The surface this binder covers is mostly helical, bordered by loops and a piece of strand, and it mixes nonpolar side chains with charged ones. It belongs to a Min27-like integrase DNA-binding domain-containing protein from Burkholderiales.

Target sequence: MASQLEGVRPASESSIEIEFYFHGRLCHERIRLKPSAANLQRASDLRKKILQAIDNGEFNYALAFPQSRNAVSFPK

Starting binder, an 87-residue minibinder: QEEEFEEEDEDYEEYYKKFKEILEAFKRIKKKVKKGELSDSNRDIIYEFAFMILDELREELKEVKDDPEFRKLFKELAEVIAEIAAQ

Co-folded model of the target and the binder:
């Protein structure tokens, strides 16, 4: 069974970490979901949408990750 | 008798605080959506994130034994997300 889990990996028994570049910096965001195969797939789908928004120049960090404190580190 | 078997009262308050913070965050997102400040790409991200959060909180309801206050917060959050999705 092949899996597309680029930039997505278990962070703990109850969290998944998503990793992506934004403004030349490597960002890490944790999602509080058990890292089951289904949830890792969902996190991978989320990451793909984030990358698409970045490519469009329309990614809003604080809007996408409203609970993240990293949002104050980026313009907008 | 006020003595009870729990080491989880602090975890309970932490869960409650987190549920409320999540609800308030999505209420703010809803306001931005109604103002037309949401691009198609950001809407897709919010929608995916919202469903992941709902699944996580559904599991946490089991941890708090379906406490009525948490169920109320969960239902409020689900309604807010449904309103965002209806855009």
């Amino acid at each position: 069974m092949a899996s597309q889990l680029e930039g997505v990996r278990p962070a703990s028994e109850s969290s998944i970490e998503i990793e992506f570049y934004f403004h030349g910096r490597l960002c890490h965001e944790r999602i509080r979901l058990k890292p089951s195969a289904a949830n890792l797939q969902r996190a991978s789908d989320l990451r793909k949408k984030i990358l698409q928004a970045i490519d469009n120049g329309e990614f809003n960090y604080a809007l996408a990750f409203p609970q993240s404190r990293n949002a104050v580190s980026f313009p907008k | 008798q006020e003595e009870e078997f729990e080491e989880e009262d602090e975890d309970y308050e932490e869960y409650y605080k987190k549920f409320k913070e999540i609800l308030e965050a999505f209420k703010r997102i809803k306001k931005k959506v109604k103002k037309g400040e949401l691009s198609d790409s950001n809407r897709d991200i919010i929608y995916e994130f919202a469903f992941m959060i709902l699944d996580e909180l559904r599991e946490e309801l089991k941890e708090v034994k379906d406490d009525p206050e948490f169920r109320k917060l969960f239902k409020e959050l689900a309604e807010v997300i449904a309103e965002i999705a209806a855009q």

Every structure and outcome here is computed, not measured. Mutated positions belong to the binder, and the residues they touch to the target. Each step modifies the incumbent, the best design so far, beginning with a starting binder that the prediction cannot place reliably.

Q: The first step is E56Y, in helix 2, with no dependable contacts to go on. What is the verdict?

A: Neutral, by prediction. The binder still finds no settled position, and the starting design stays.

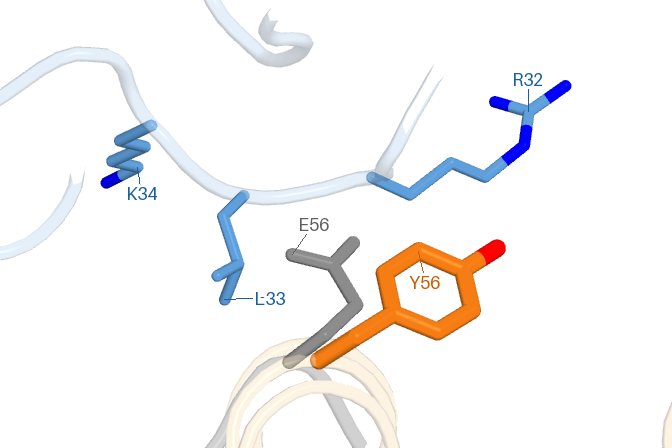
E56Y near target R32, L33 and K34, with the old side chain gray, the new one orange and target residues blue. The close-ups each come from a single predicted structure, whose polar contacts are dashed; the description keeps to bonds found in a majority of the models.

Q: Does E8S/I22T/N42M, two mutations in helix 1 and one in helix 2, weaken this unplaced binder?

A: No, predicted binding is far stronger, and this becomes the incumbent. M42 lies against target E58, F59, N60, L63 and A64, while S8 and T22 make no lasting contact. Methionine probably supplies a nonpolar anchor, though the three mutations are not separated.

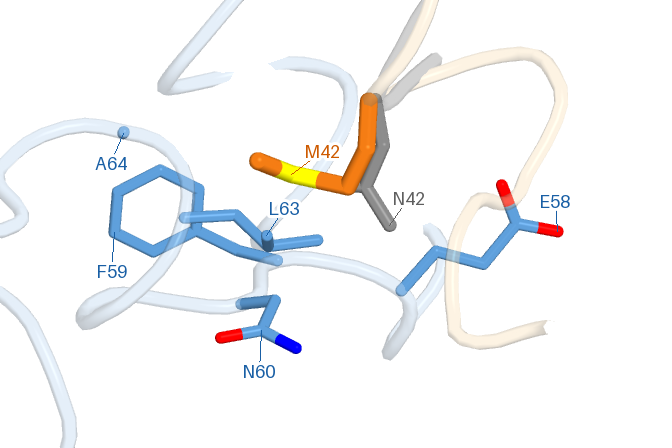
N42M beside target E58, F59, N60, L63 and A64.

Q: K18, in helix 1, rests on target R32 and hydrogen-bonds to its backbone. Briefly: K18Y and binding?

A: No predicted effect, so the incumbent stays. Tyrosine keeps the packing but loses the bond. New salt bridges, from binder E14 to target R32 and binder E63 to target K34, may compensate.

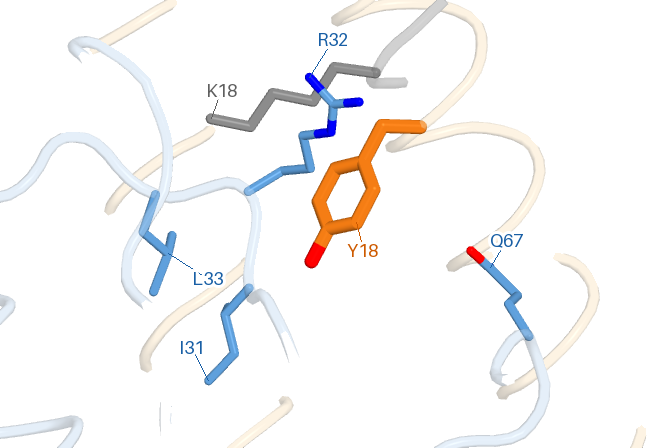
K18Y with target I31, R32, L33 and Q67.

Q: E21, in helix 1, forms a salt bridge with target R32, and I45, in helix 2, sits against target L46, K49, I50 and F59. Does E21S/I45G help or harm?

A: It harms predicted binding greatly, leaving no reliable pose, and is dropped. Glycine removes a nonpolar side chain and tends to loosen helices, making I45G the likelier cause, though it is not tested alone.

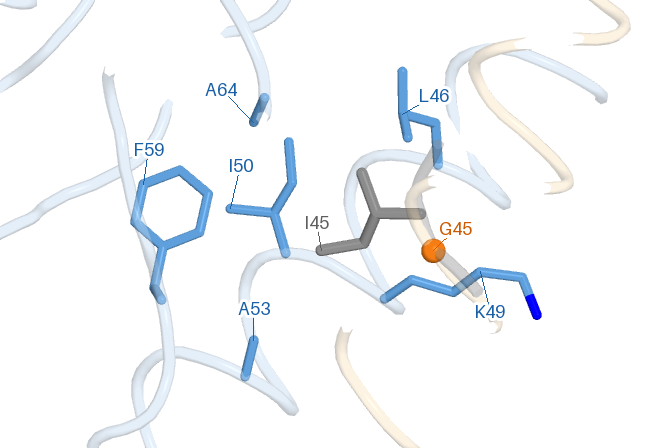
I45G facing target L46, K49, I50, A53, F59 and A64.

Q: E4, early in helix 1, has no consistent target contact. Would E4K be preferred over the incumbent?

A: No, neither is predicted to bind better. Lysine also stays clear of the target, presumably too distant for its charge to matter.

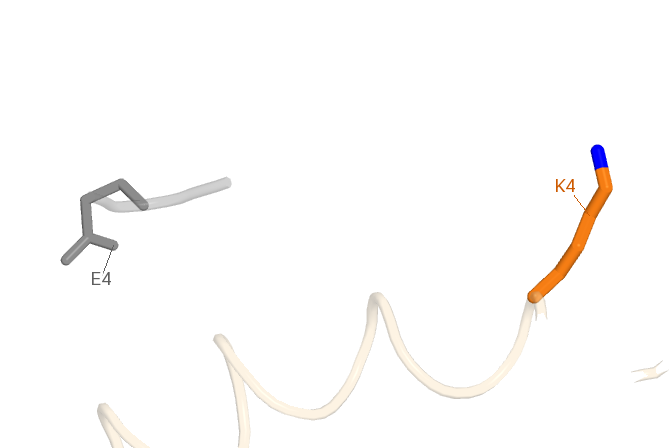
E4K, with the old binder laid onto the new pose and no target residue close enough to draw.

Q: In helix 2, M42 covers the target patch around F59, M52 touches target L33 and R42, and E56 touches L33 while hydrogen-bonding to N39 and the K34 backbone. What is the verdict on M42N/M52L/E56Q?

A: Detrimental in the prediction, so it is set aside. L52 touches target I31, L33, R42 and L46, and Q56 shifts toward R32. N42 keeps only a hydrogen bond to the target E58 backbone. Losing methionine's broad packing is a plausible cause, though three mutations share the result.

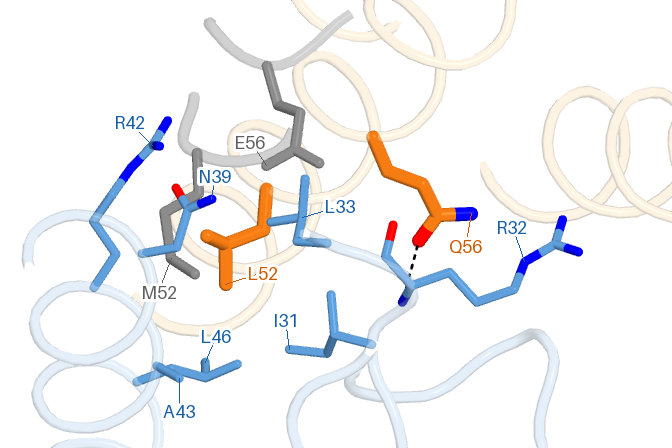
M52L and E56Q among target I31, R32, L33, N39, R42, A43 and L46.

Q: Does E56R, replacing that same glutamate beside target L33, K34 and N39, make a weaker binder?

A: No, predicted binding is about unchanged, and the incumbent stays. Arginine bonds to the backbone of target R32 but sits near its positive charge, and binder K18 loses its hold there. These changes may roughly cancel.

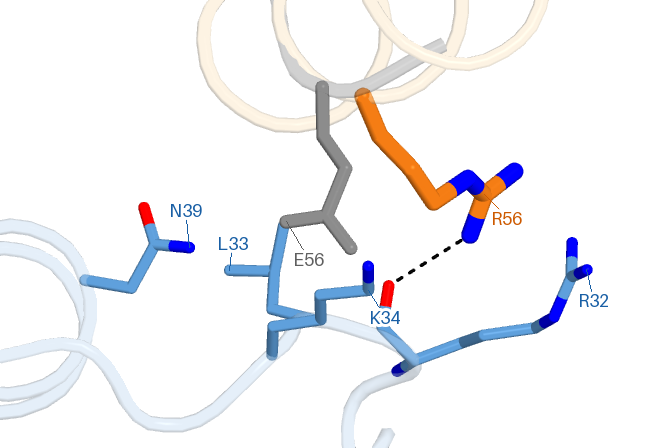
E56R near target R32, L33, K34 and N39.

Q: I45 occupies the target patch around I50, E48 lies on target L46 and K49 near the like-charged D45, and E56 is beside target L33. What does I45E/E48F/E56Y do?

A: It severely impairs predicted binding, with no trustworthy pose left, and is discarded. Putting a charge against nonpolar residues at position 45 could explain this, but the other mutations may contribute.

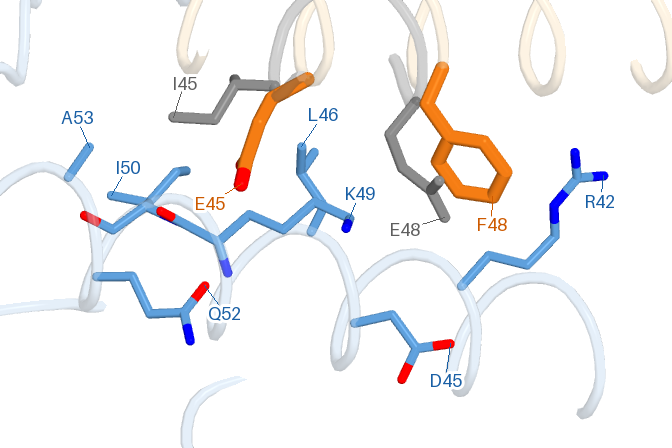
I45E and E48F, laid onto the earlier pose, by target R42, D45, L46, K49, I50, Q52 and A53.

Q: E21D shortens the acid that pairs with target R32. Does it help or harm?

A: Neither, really, in the model, and it is not kept. Aspartate makes the same salt bridge, so the shorter reach apparently suffices.

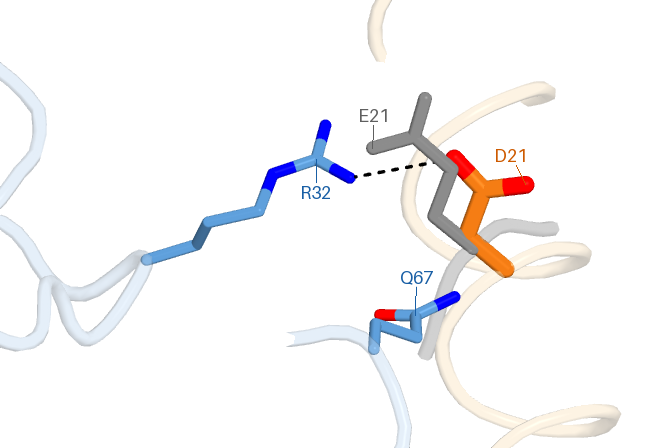
E21D with target R32 and Q67.

Q: L38, in the binder's loop, only grazes target L63. Would L38F be preferred?

A: No, the two are expected to bind about equally. Phenylalanine does settle against L63, but this contact seems too peripheral to displace the incumbent.

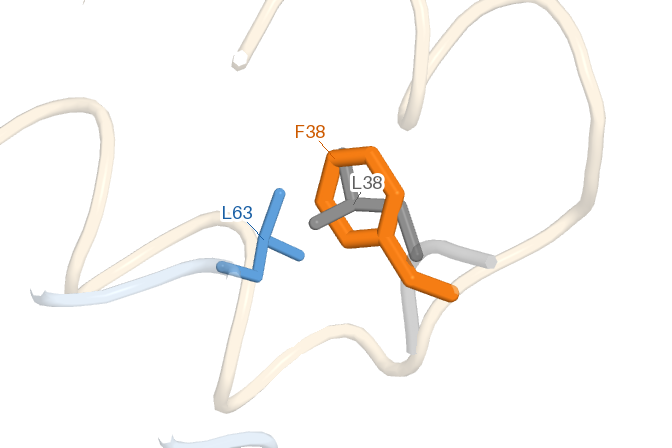
L38F beside target L63.

Q: E24, in helix 1, makes no regular contact with the target. What is the verdict on E24L?

A: Neutral, as computed, so the incumbent holds. Leucine finds no partner either, and a nonpolar side chain presumably gains little without one.

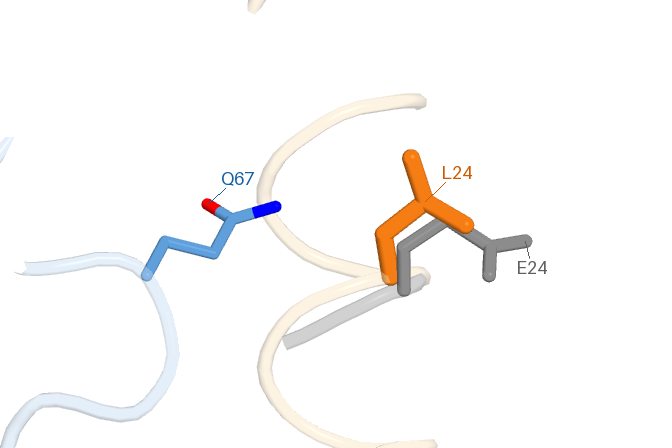
E24L near target Q67.

Q: I29, in helix 1, rests on target P66. Does I29E weaken the binder?

A: Yes, predicted binding is weaker, and glutamate is rejected. It lies against target A62 and L63 instead, while binder K18 and K32 lose their contacts with target R32 and L63, respectively. These nonpolar surroundings probably suit a charge poorly.

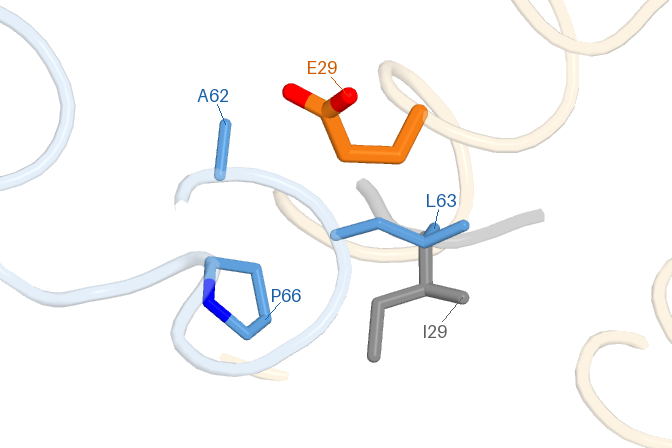
I29E with target A62, L63 and P66.

Q: E21 pairs with target R32, and E56 lies by target L33, K34 and N39. Briefly: E21R/E56R and binding?

A: No predicted effect, and no new incumbent. R21 just brushes target Q67, and R56 again bonds to the R32 backbone. The lost salt bridge appears dispensable, which points further toward glycine as the trouble in E21S/I45G.

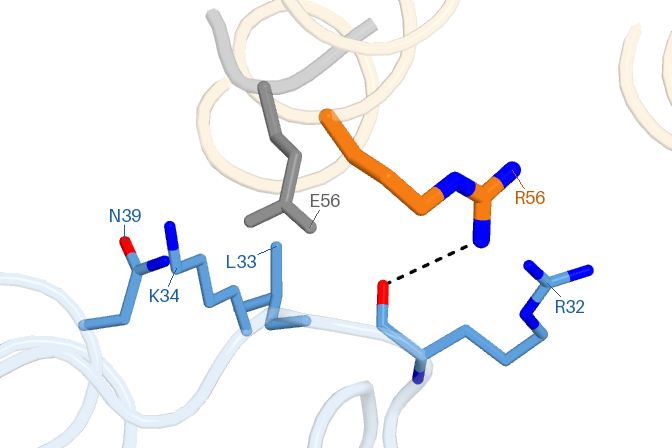
E56R alongside target R32, L33, K34 and N39.

Q: M42 spans the target patch around F59, and E48 sits on target L46 and K49. Does M42A/E48K help or harm?

A: It does great harm in the prediction, leaving the binder without a settled position, and is dropped. Alanine is probably too small to replace methionine, although lysine beside target K49 could also hurt.

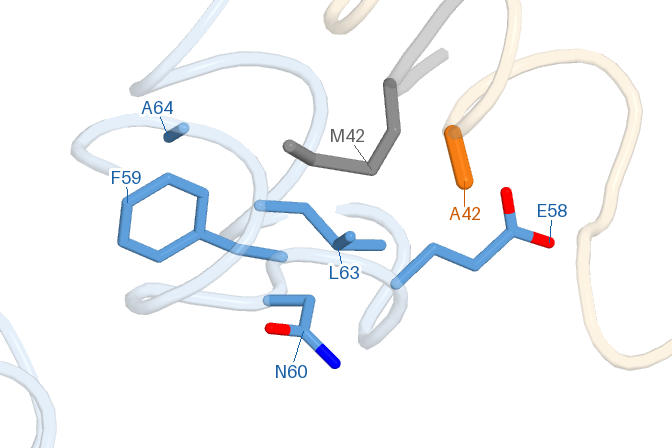
M42A facing target E58, F59, N60, L63 and A64.

Q: S41, in helix 2, touches target A53 and hydrogen-bonds to E58. Would S41A be preferred?

A: Yes, it is predicted to bind better and becomes the incumbent. Alanine gives up the bond and nestles against both residues. Its nonpolar methyl group and stronger helix preference likely outweigh that loss.

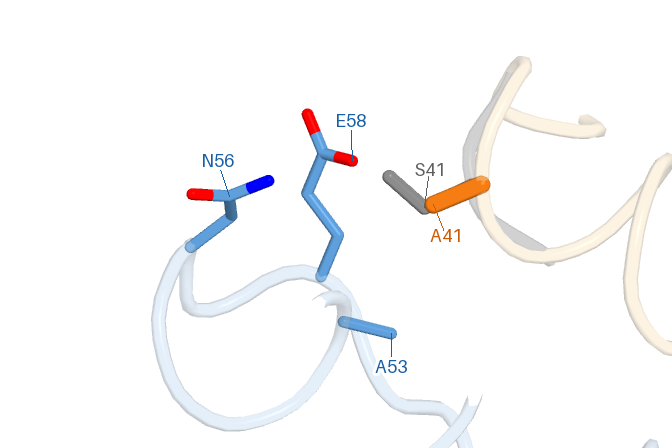
S41A near target A53, N56 and E58.

Q: In helix 1, K17 skims target R32, while K18 rests on it and bonds to its backbone. What is the verdict on K17R/K18E?

A: Detrimental, by prediction, so both lysines stay. R17 has no stable contact, and E18 touches R32 without forming a salt bridge. The backbone bond goes, but neutral steps also lose it, so the contacts leave this result unexplained.

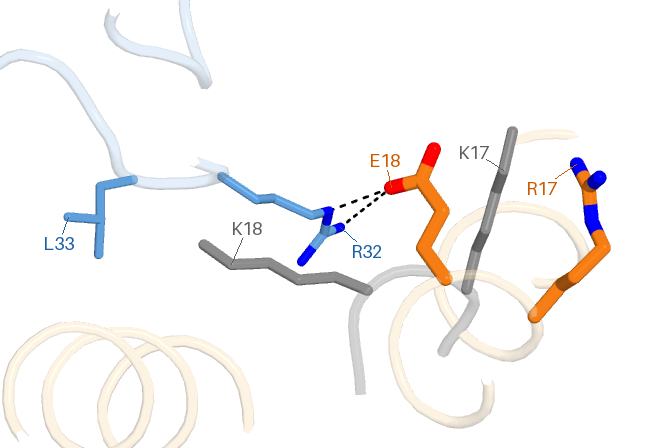
K17R and K18E by target R32 and L33.

Q: In helix 2, I45 touches target L46, K49, I50 and F59, and F49 touches target I31, L46 and F65. Does I45V/F49M make a weaker binder?

A: No, a stronger one in the model, and it takes over as incumbent. V45 keeps K49 and I50, and M49 keeps L46 and F65. Helix 1 lets go of target R32's backbone and salt bridge, while binder T22 bonds to target Q67 and binder A25 meets target P66. Smaller nonpolar side chains may let the helices seat better, but neither mutation can claim the credit alone.

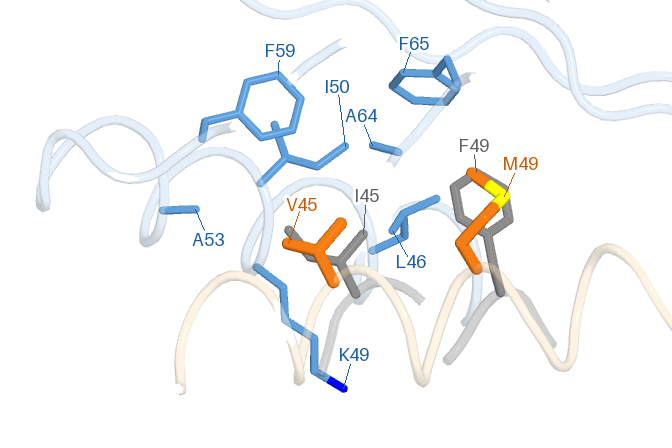
I45V and F49M against target L46, K49, I50, A53, F59, A64 and F65.

Q: M52 now touches target I31, L33, R42, A43 and L46. What does M52L do on its own?

A: It improves predicted binding and is kept. Leucine touches only R42 and L46, while binder E48, D55 and E56 gain contacts with target D45, L33 and the R32 backbone, respectively. The more compact side chain may let its neighbors approach. This suggests the earlier M42N/M52L/E56Q setback comes from the other mutations, though the background differs.

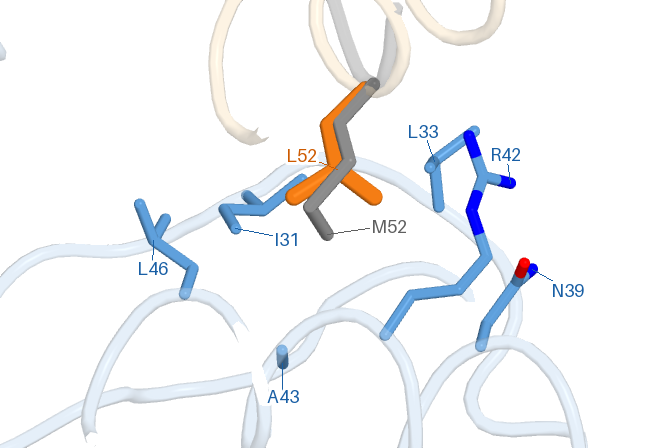
M52L among target I31, L33, N39, R42, A43 and L46.

The best design overall carries E8S/I22T/S41A/N42M/I45V/F49M/M52L. It has a confidently modelled interface and far better predicted binding than the start.

Final sequence: QEEEFEESDEDYEEYYKKFKETLEAFKRIKKKVKKGELSDAMRDVIYEMAFLILDELREELKEVKDDPEFRKLFKELAEVIAEIAAQ

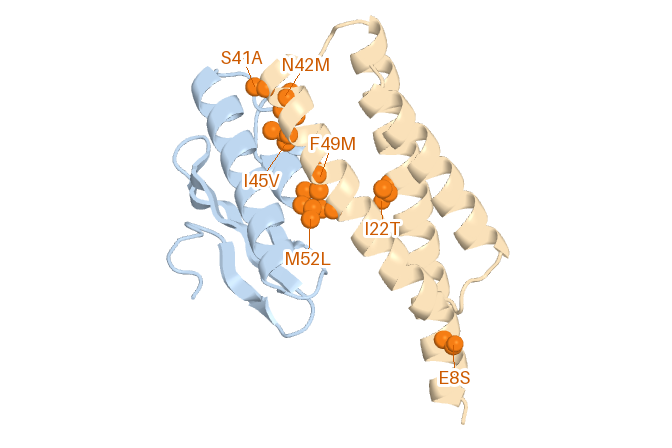
The final complex, with the target pale blue, the binder pale orange and side chains that differ from the start as orange spheres.

What does this target want? The predictions favor a nonpolar face on binder helix 2: alanine at 41 against target A53, a long methionine at 42 over target E58, F59 and N60, valine at 45 against target K49 and I50, and methionine at 49 and leucine at 52 against target L46. Around this face, binder E48 and D55 form salt bridges with target K49 and R42, and helix 1 meets target L63, P66 and Q67.

The predictions favor keeping isoleucine at binder position 29 over a charge. They disfavor the K17R/K18E pair, and combinations that put asparagine or alanine at 42, or glycine or glutamate at 45. The substitutions tried alone at binder positions 4, 18, 21, 24, 38 and 56 change little, so well-fitted nonpolar packing appears to matter more than adjusting charges around the rim.